# Substitutions in an antibody Fv modelled against phosphohistidine phosphatase SixA

Target, phosphohistidine phosphatase SixA: MPVLILARHAKAEAEGPRDFERSLNAKGLTQAVEAGAEIAERWSPDVAIASAARRTVQTGQAVVEAVNRNNGEPETGTGLELRQDESLYNGGVEDWIDAINSIPADSQCAYIVGHQPTVAEVVGHLSSSSGVPDEFRPSSLAVFTLESWDIEPGNYPEPELRVFLGV

Starting Fv, with each chain numbered sequentially: VH: QVQLQQSGPGLVKPSGTLSLTCAVSGASFRRVDLYSWVRQSPGRGLEWIGGILLSGKTNYSPSLKSRVTMSVDQPKNQFSLHLTSVTAADTAVYYCARSSGLRTYWGQGTLVTVSS VL: DIQLTQSPSSLSVSVGDRVTITCRASQAISFFTAWYQQKPGKAPKLLLYAIHILESGVPSRFSGSGSGTDFTLTISSLQPEDFATYYCQHVYLRIFFGGGTKVEIK

Backbone model:
Amino acid sequence: MPVLILARHAKAEAEGPRDFERSLNAKGLTQAVEAGAEIAERWSPDVAIASAARRTVQTGQAVVEAVNRNNGEPETGTGLELRQDESLYNGGVEDWIDAINSIPADSQCAYIVGHQPTVAEVVGHLSSSSGVPDEFRPSSLAVFTLESWDIEPGNYPEPELRVFLGV
Amino acid sequence: QVQLQQSGPGLVKPSGTLSLTCAVSGASFRRVDLYSWVRQSPGRGLEWIGGILLSGKTNYSPSLKSRVTMSVDQPKNQFSLHLTSVTAADTAVYYCARSSGLRTYWGQGTLVTVSS
Amino acid sequence: DIQLTQSPSSLSVSVGDRVTITCRASQAISFFTAWYQQKPGKAPKLLLYAIHILESGVPSRFSGSGSGTDFTLTISSLQPEDFATYYCQHVYLRIFFGGGTKVEIK
């Protein structure tokens, strides 16, 4: 059964020259590495998509590096690549659904990282449960088990929720 | 706090085997981390000898590959280096290292002298 | 295979000088890069990781920048304790080091 991981980027610097260019801070880098280690060990994505903002790309790169190292992929070659999707930076739920619909039918696990509040809205859109988590903190994951990549809103059991402390 | 403590003899005879062990404390071994040995000959730069993953998968420097063996002892939280057929050219400070992708933790270093 | 080329290999400088050391990768690498300071007889000391993040206790006169293939370590005003050899590093399934830059008193 396919696994879908919806993620919020790790903790970013509070300020930067432009919002799009804000980097992860030291805590966020630790969170991203912790998340990457667990994702690589437990789910091992074969698709990775990030919003094109620097903080989401950095979070996704930490995950991709962990997956490739865990799979023993050569340092140059054919491992998992991070796909950047500009539509996820200022997009809504529909843009996330489009990204999910772009996932190949034979994918076993896909990782998508973006921003609040939209990532929590996507979680609520897919879940059959009555509550959307009010707090989807930096580094949070929502992990859905699907029947196929043909998404049916409101039809999926409660996702597994994870957050990484970065301490 | 992650700490790496090295042990092993500092003097090895030519044609003998250099054997060093690195004990890791403050964290458990992780499957995604790289456990390496690095050396530095007097007045020279850092030379990577090889690395091992918790799975036992190894990658060795091509110039040393025929003489190098590394191993992990997960119950003892240790990893080891064996370098065979040593010569004076192998005289160096040897460091163990644990790399998490974000940063590398180093052992204290062991001067190994190859001499009669 | 990735190679890291540091330049220059050595510098003769005075206290107070601005020092710039360059690390060039043979292909684009991720932000998992680091800079180390090494004094004789000591293990390398982490200065910066993830290109630009200072390790705890490292003075703010050290800074890092770069992306893709080109990475730079800067010491804004060299202090007496900064005379050392500096190495860039990248880690994947092996550890890659630059050749080192020896910073010496003029």

All structures and binding effects described here were inferred by computation, and none was measured.

## 1. Light-chain Y92W

In the starting design, the first template, Y92 of CDR-L3 lay against target E65, R69, P74 and E75. It made a backbone hydrogen bond to R69 and also bonded to the backbone of E73. Tryptophan was predicted to be strongly deleterious and was discarded.

W92 reached target N68 but lost its hold on R69, and light-chain F32 left target V33. New hydrogen bonds from heavy-chain R31 and K57 did not compensate. The indole was probably too bulky where the target helix gives way to a loop.

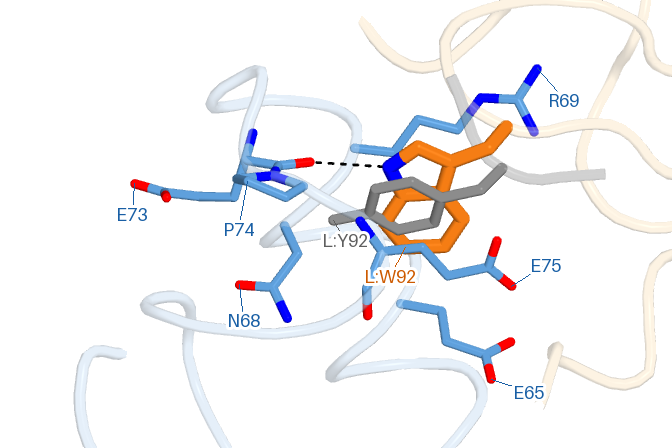
Light-chain Y92W, with the old side chain in gray, the new one in orange and target E65, N68, R69 and E73–E75 in blue. Throughout, dashed lines are the polar contacts of just the one model drawn; the description keeps to bonds found in a majority of the models.

## 2. Heavy-chain L102F

L102 of CDR-H3 rested on target L29, T30 and V33, a largely nonpolar patch of helix. Phenylalanine was predicted to be neutral, so the template kept leucine.

The ring held L29 and V33 and exchanged T30 for A62. The pose shifted, with heavy-chain R31 leaving target E41 and hydrogen bonding to N70. Gains and losses apparently balanced.

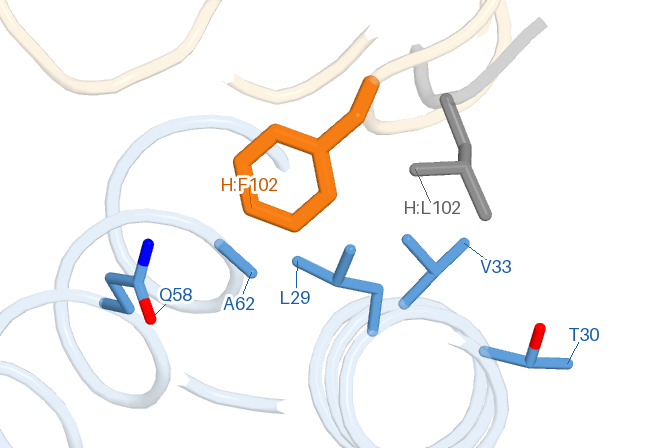
Heavy-chain L102F beside target L29, T30, V33, Q58 and A62.

## 3. Heavy-chain R30F

R30 of CDR-H1 only grazed target A37. Computed binding stayed about level with phenylalanine, and the substitution was not retained.

F30 found no stable partner on the target. In this template, there seemed to be little interaction here to lose.

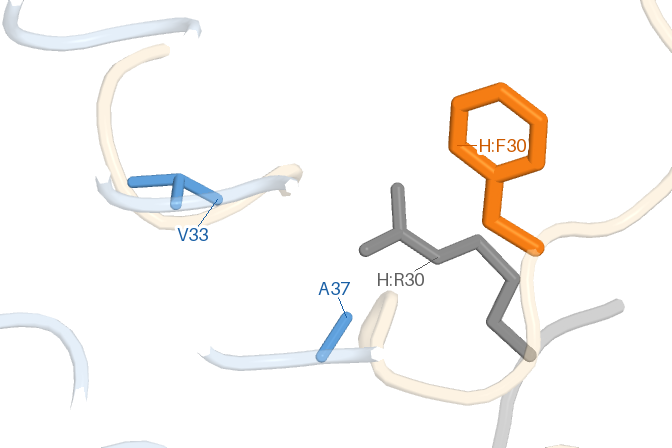
Heavy-chain R30F near target V33 and A37.

## 4. Light-chain L93W

L93 of CDR-L3 contacted target R69 and G72. This mutant lowered computed binding and was set aside.

W93 touched only G72, and the neighbouring light-chain Y92 stopped packing against R69. The large, rigid ring probably disturbed the fit of CDR-L3 around the end of the target helix.

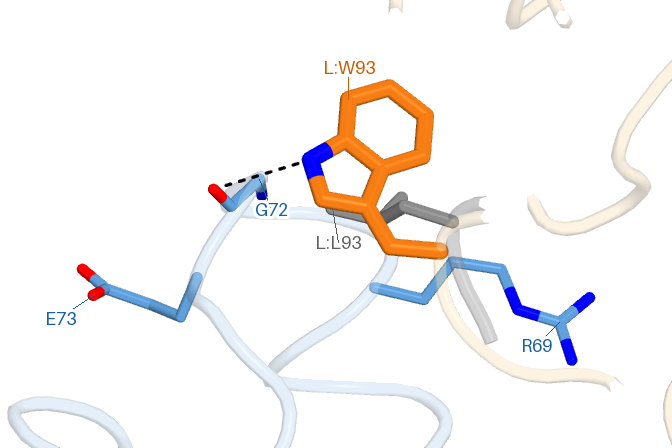
Light-chain L93W beside target R69, G72 and E73.

## 5. Heavy-chain L102H

Histidine replaced the leucine lying on target L29, T30 and V33. The change was predicted to be harmless but offered no advantage, and the template was unchanged.

H102 kept L29 and V33 but not T30, while light-chain Y49 gained contact with L29. Like phenylalanine, the flat imidazole could apparently cover this patch adequately, despite its polarity.

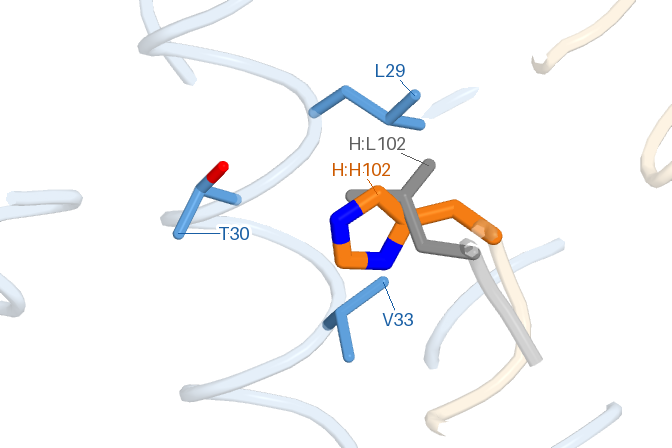
Heavy-chain L102H beside target L29, T30 and V33.

## 6. Light-chain Y92L

Leucine replaced the tyrosine that spanned target E65, R69, P74 and E75 and bonded to the E73 backbone. Computed binding rose sharply, and this mutant became the template.

L92 packed against target E65 and T76 and preserved the backbone hydrogen bond to R69, although its other contacts were lost. Light-chain L93 moved from target G72 to P74, and heavy-chain L53 and K57 engaged R69 and G72, respectively. Taken with the tryptophan result, this suggested that a smaller side chain let the target loop settle against both antibody chains.

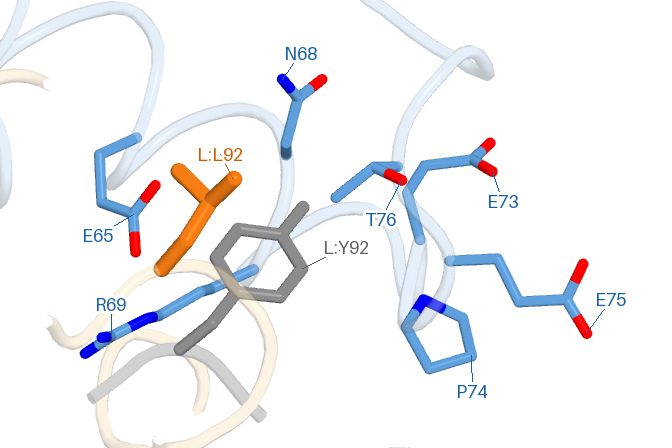
Light-chain Y92L beside target E65, N68, R69 and E73–T76.

## 7. Light-chain F32Y

F32 of CDR-L1 bridged two target helices, touching V33 on one and A62 and E65 on the other. Adding a hydroxyl was predicted to be neutral, and phenylalanine was kept.

Y32 retained V33 and E65, lost A62 and formed no new hydrogen bond. The ring common to both residues probably supplied the useful packing.

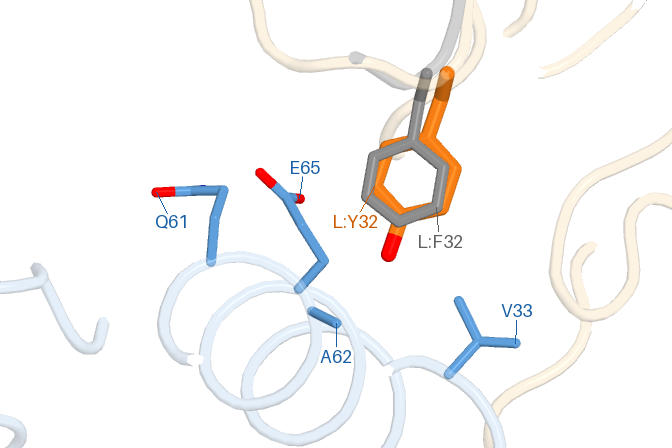
Light-chain F32Y beside target V33, Q61, A62 and E65.

## 8. Heavy-chain L102I

In the Y92L template, heavy-chain L102 contacted target L29 and V33. Its isomer isoleucine was predicted to be very harmful and was rejected.

I102 touched the same residues, so the contacts did not explain the loss. Leucine, phenylalanine and histidine all lack a branch at the β-carbon, and that branch may have strained CDR-H3. The aromatic residues had, however, been tested in the earlier template.

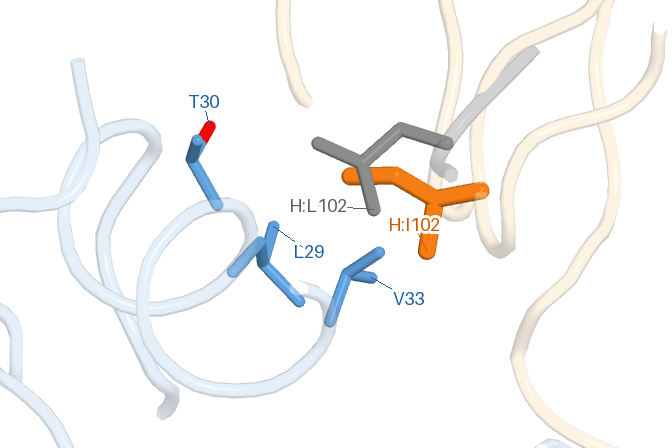
Heavy-chain L102I beside target L29, T30 and V33.

## 9. Heavy-chain R30S

R30 formed a salt bridge with target E41 in the current template. With serine, computed binding went down, so arginine stayed.

S30 made no lasting contact with the target. A short, uncharged side chain could neither reach nor complement the glutamate, which may have contributed to the decline.

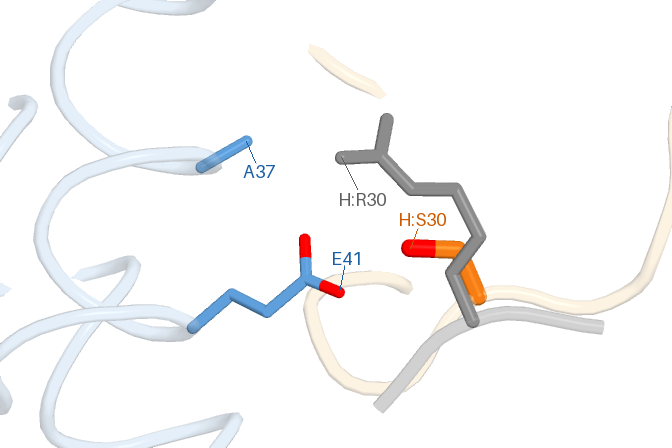
Heavy-chain R30S near target A37 and E41.

## 10. Heavy-chain L34E

L34 of CDR-H1 made only marginal contact with target R69. Glutamate caused a large fall in computed binding and was not carried forward.

E34 formed no salt bridge with the arginine and remained at its fringe. Light-chain F31 and F32 lost target L29 and V33, respectively. These distant effects suggested that the leucine supported the shape of the binding site in a way that a charged residue could not.

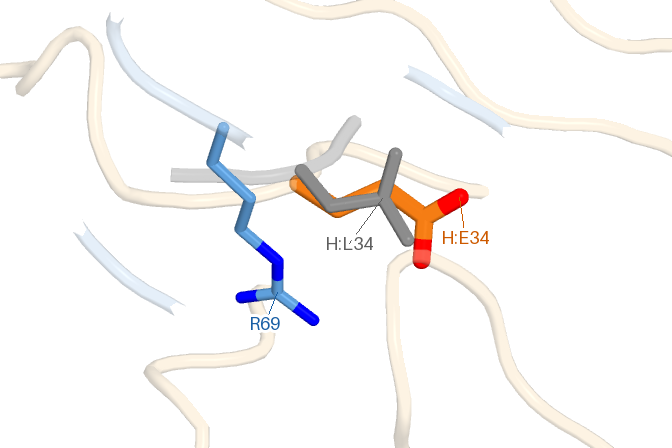
Heavy-chain L34E near target R69.

## 11. Heavy-chain D33L

D33, also in CDR-H1, lay just within reach of target R69. The leucine mutant was predicted to be highly deleterious, leaving the template as it was.

L33 was equally peripheral, but the adjacent heavy-chain V32 lost its backbone hydrogen bond to R69. A new contact between light-chain A50 and target L29 did not offset this. The aspartate may have organized the loop or provided a favorable charge near the arginine.

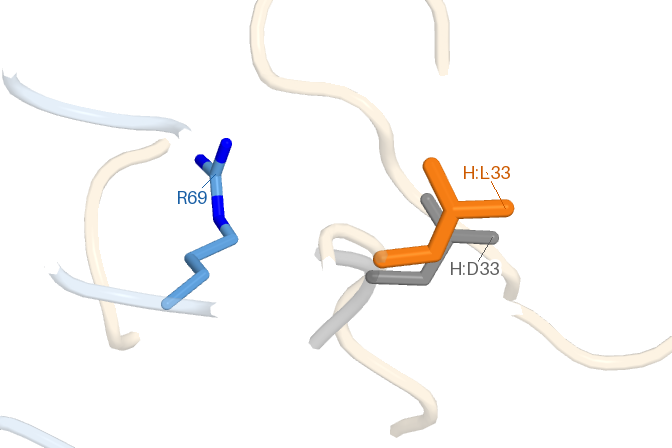
Heavy-chain D33L near target R69.

## 12. Heavy-chain L53Y

L53 of CDR-H2 sat against target R69 and G72. Computed binding dropped steeply with tyrosine, and leucine was retained.

Y53 kept R69 but lost G72. Glycine allows a close approach to the target backbone, which a compact aliphatic residue probably exploited better than a long aromatic one.

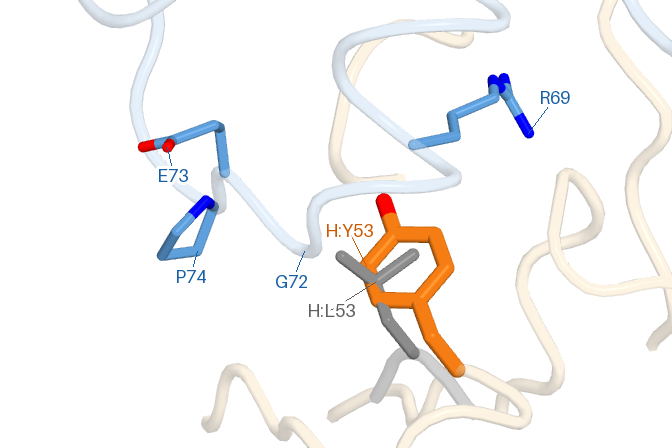
Heavy-chain L53Y beside target R69 and G72–P74.

## 13. Heavy-chain L34F

Phenylalanine replaced the leucine at the edge of target R69. It was predicted to be severely harmful and was discarded.

F34 did pack against R69, so direct contact increased even as the design fared worse. Since both a charged and a larger nonpolar residue were disfavored, this position probably needed leucine's size as well as its hydrophobicity.

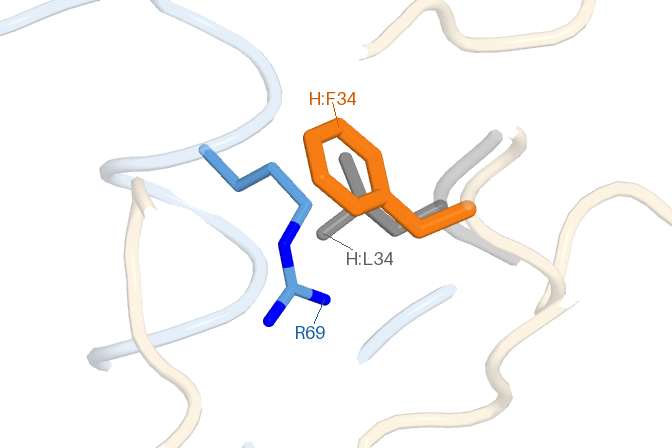
Heavy-chain L34F near target R69, with the old binder superimposed on the new pose.

## 14. Heavy-chain R30K

Lysine replaced the arginine paired with target E41. The predicted effect was neutral, and the template was not updated.

K30 had no persistent target contact, so the salt bridge itself appeared dispensable and could not alone explain the serine result. A long side chain, or a positive charge in the vicinity of E41, may have been sufficient.

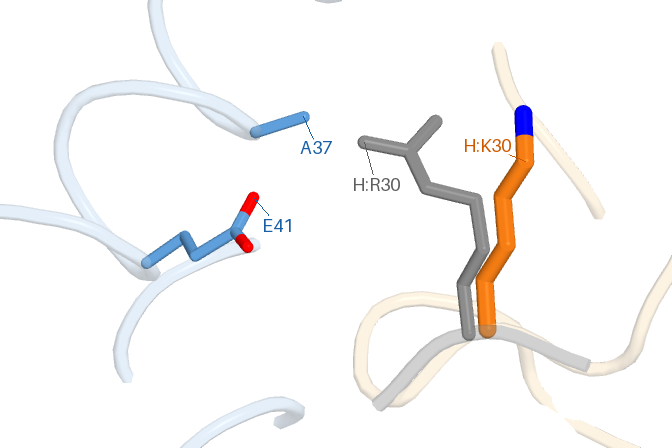
Heavy-chain R30K near target A37 and E41.

## 15. Heavy-chain D33R

This substitution reversed the charge of the aspartate bordering target R69. Computed binding fell far below that of the template, which was kept.

R33 only brushed target A37 and R69. Heavy-chain S100 gained a backbone hydrogen bond to R69, while light-chain F32 lost target V33. Repulsion between the arginines was plausible, but uncharged leucine had also been costly, pointing to a need for the small, acidic aspartate itself.

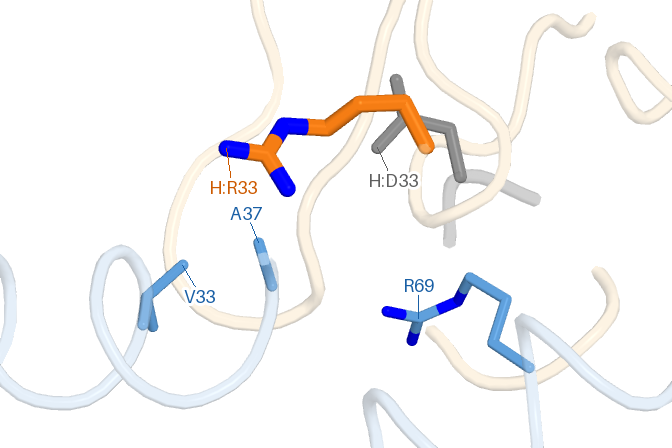
Heavy-chain D33R near target V33, A37 and R69.

## 16. Light-chain F31Q

F31 of CDR-L1 contacted target L29 and Q58. Glutamine was predicted to be neutral and was not adopted.

Q31 maintained contact with both and added a hydrogen bond to the Q58 backbone. At this partly polar site, the new bond may have made up for the loss of aromatic surface.

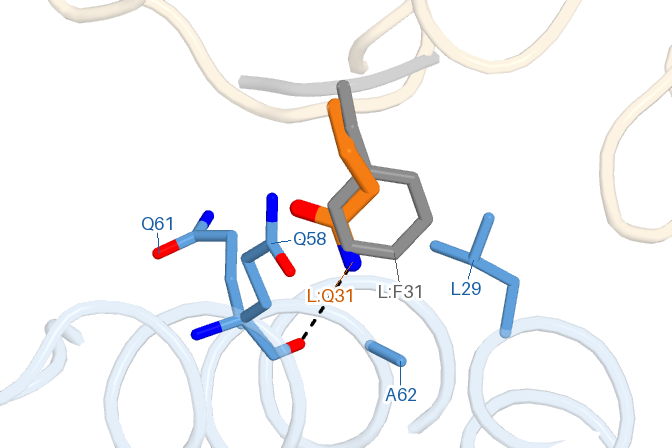
Light-chain F31Q beside target L29, Q58, Q61 and A62.

## 17. Light-chain H52F

H52 of CDR-L2 made only glancing contact with target E13, L24 and L29. Phenylalanine was predicted to be beneficial, and the substitution was incorporated into the template.

F52 packed against target N25, A26 and L29, where a loop leads into a helix. The more hydrophobic ring probably extended the nonpolar coverage around L29 that heavy-chain L102 and light-chain F31 already provided.

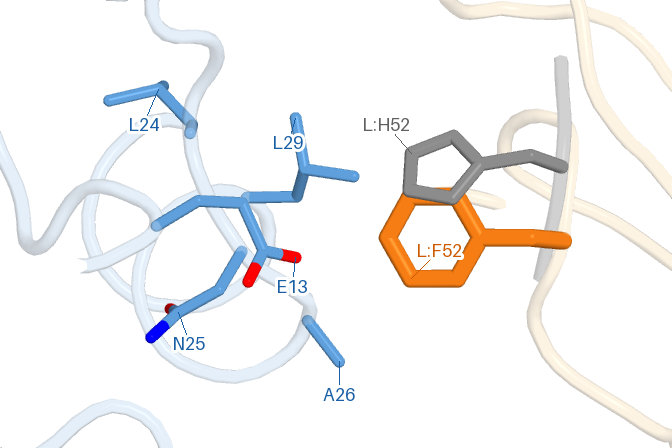
Light-chain H52F beside target E13, L24, N25, A26 and L29.

## The final design and the preferences of the target

The best design combined light-chain Y92L and H52F with an unchanged heavy chain. Its predicted binding was far better than that of the starting design, and its interface was modelled with confidence.

Final sequence: VH: QVQLQQSGPGLVKPSGTLSLTCAVSGASFRRVDLYSWVRQSPGRGLEWIGGILLSGKTNYSPSLKSRVTMSVDQPKNQFSLHLTSVTAADTAVYYCARSSGLRTYWGQGTLVTVSS VL: DIQLTQSPSSLSVSVGDRVTITCRASQAISFFTAWYQQKPGKAPKLLLYAIFILESGVPSRFSGSGSGTDFTLTISSLQPEDFATYYCQHVLLRIFFGGGTKVEIK

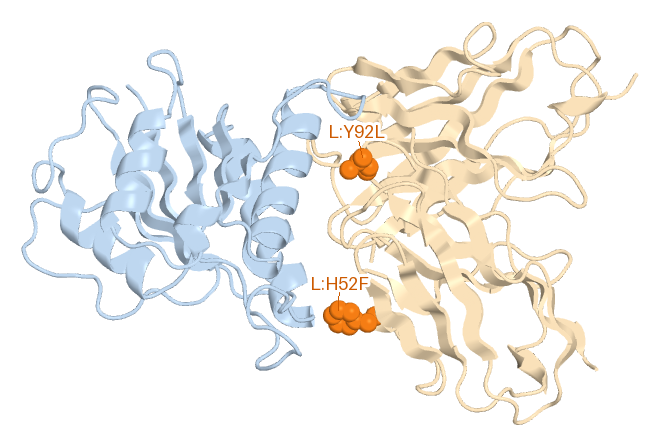
The final complex, with the target in pale blue, the binder in pale orange and the side chains that differ from the start as orange spheres.

The predictions favored nonpolar coverage of the helical surface formed by target A26, L29, V33 and A62. Light-chain F31, F32, F52 and I53 supplied it, together with heavy-chain L102. Phenylalanine was preferred to histidine at light-chain position 52. Light-chain Q31 and Y32 were tolerated, as were heavy-chain F102 and H102 in the starting template, but β-branched I102 was strongly disfavored.

The other main site was target R69 and the loop from G72 to T76. In the final model, R69 made hydrogen bonds with the backbones of heavy-chain V32 and S99 and light-chain L92, while heavy-chain K57 and N59 met the loop. Here the predictions favored leucine at light-chain positions 92 and 93 and heavy-chain position 53 over every larger aromatic residue tried. Near target E41, they favored arginine or lysine over serine at heavy-chain position 30.

Finally, the predictions favored leaving heavy-chain D33 and L34 intact, although both had little direct contact with the target. The changes to avoid were added bulk or altered charge around target R69, even where they created a new contact.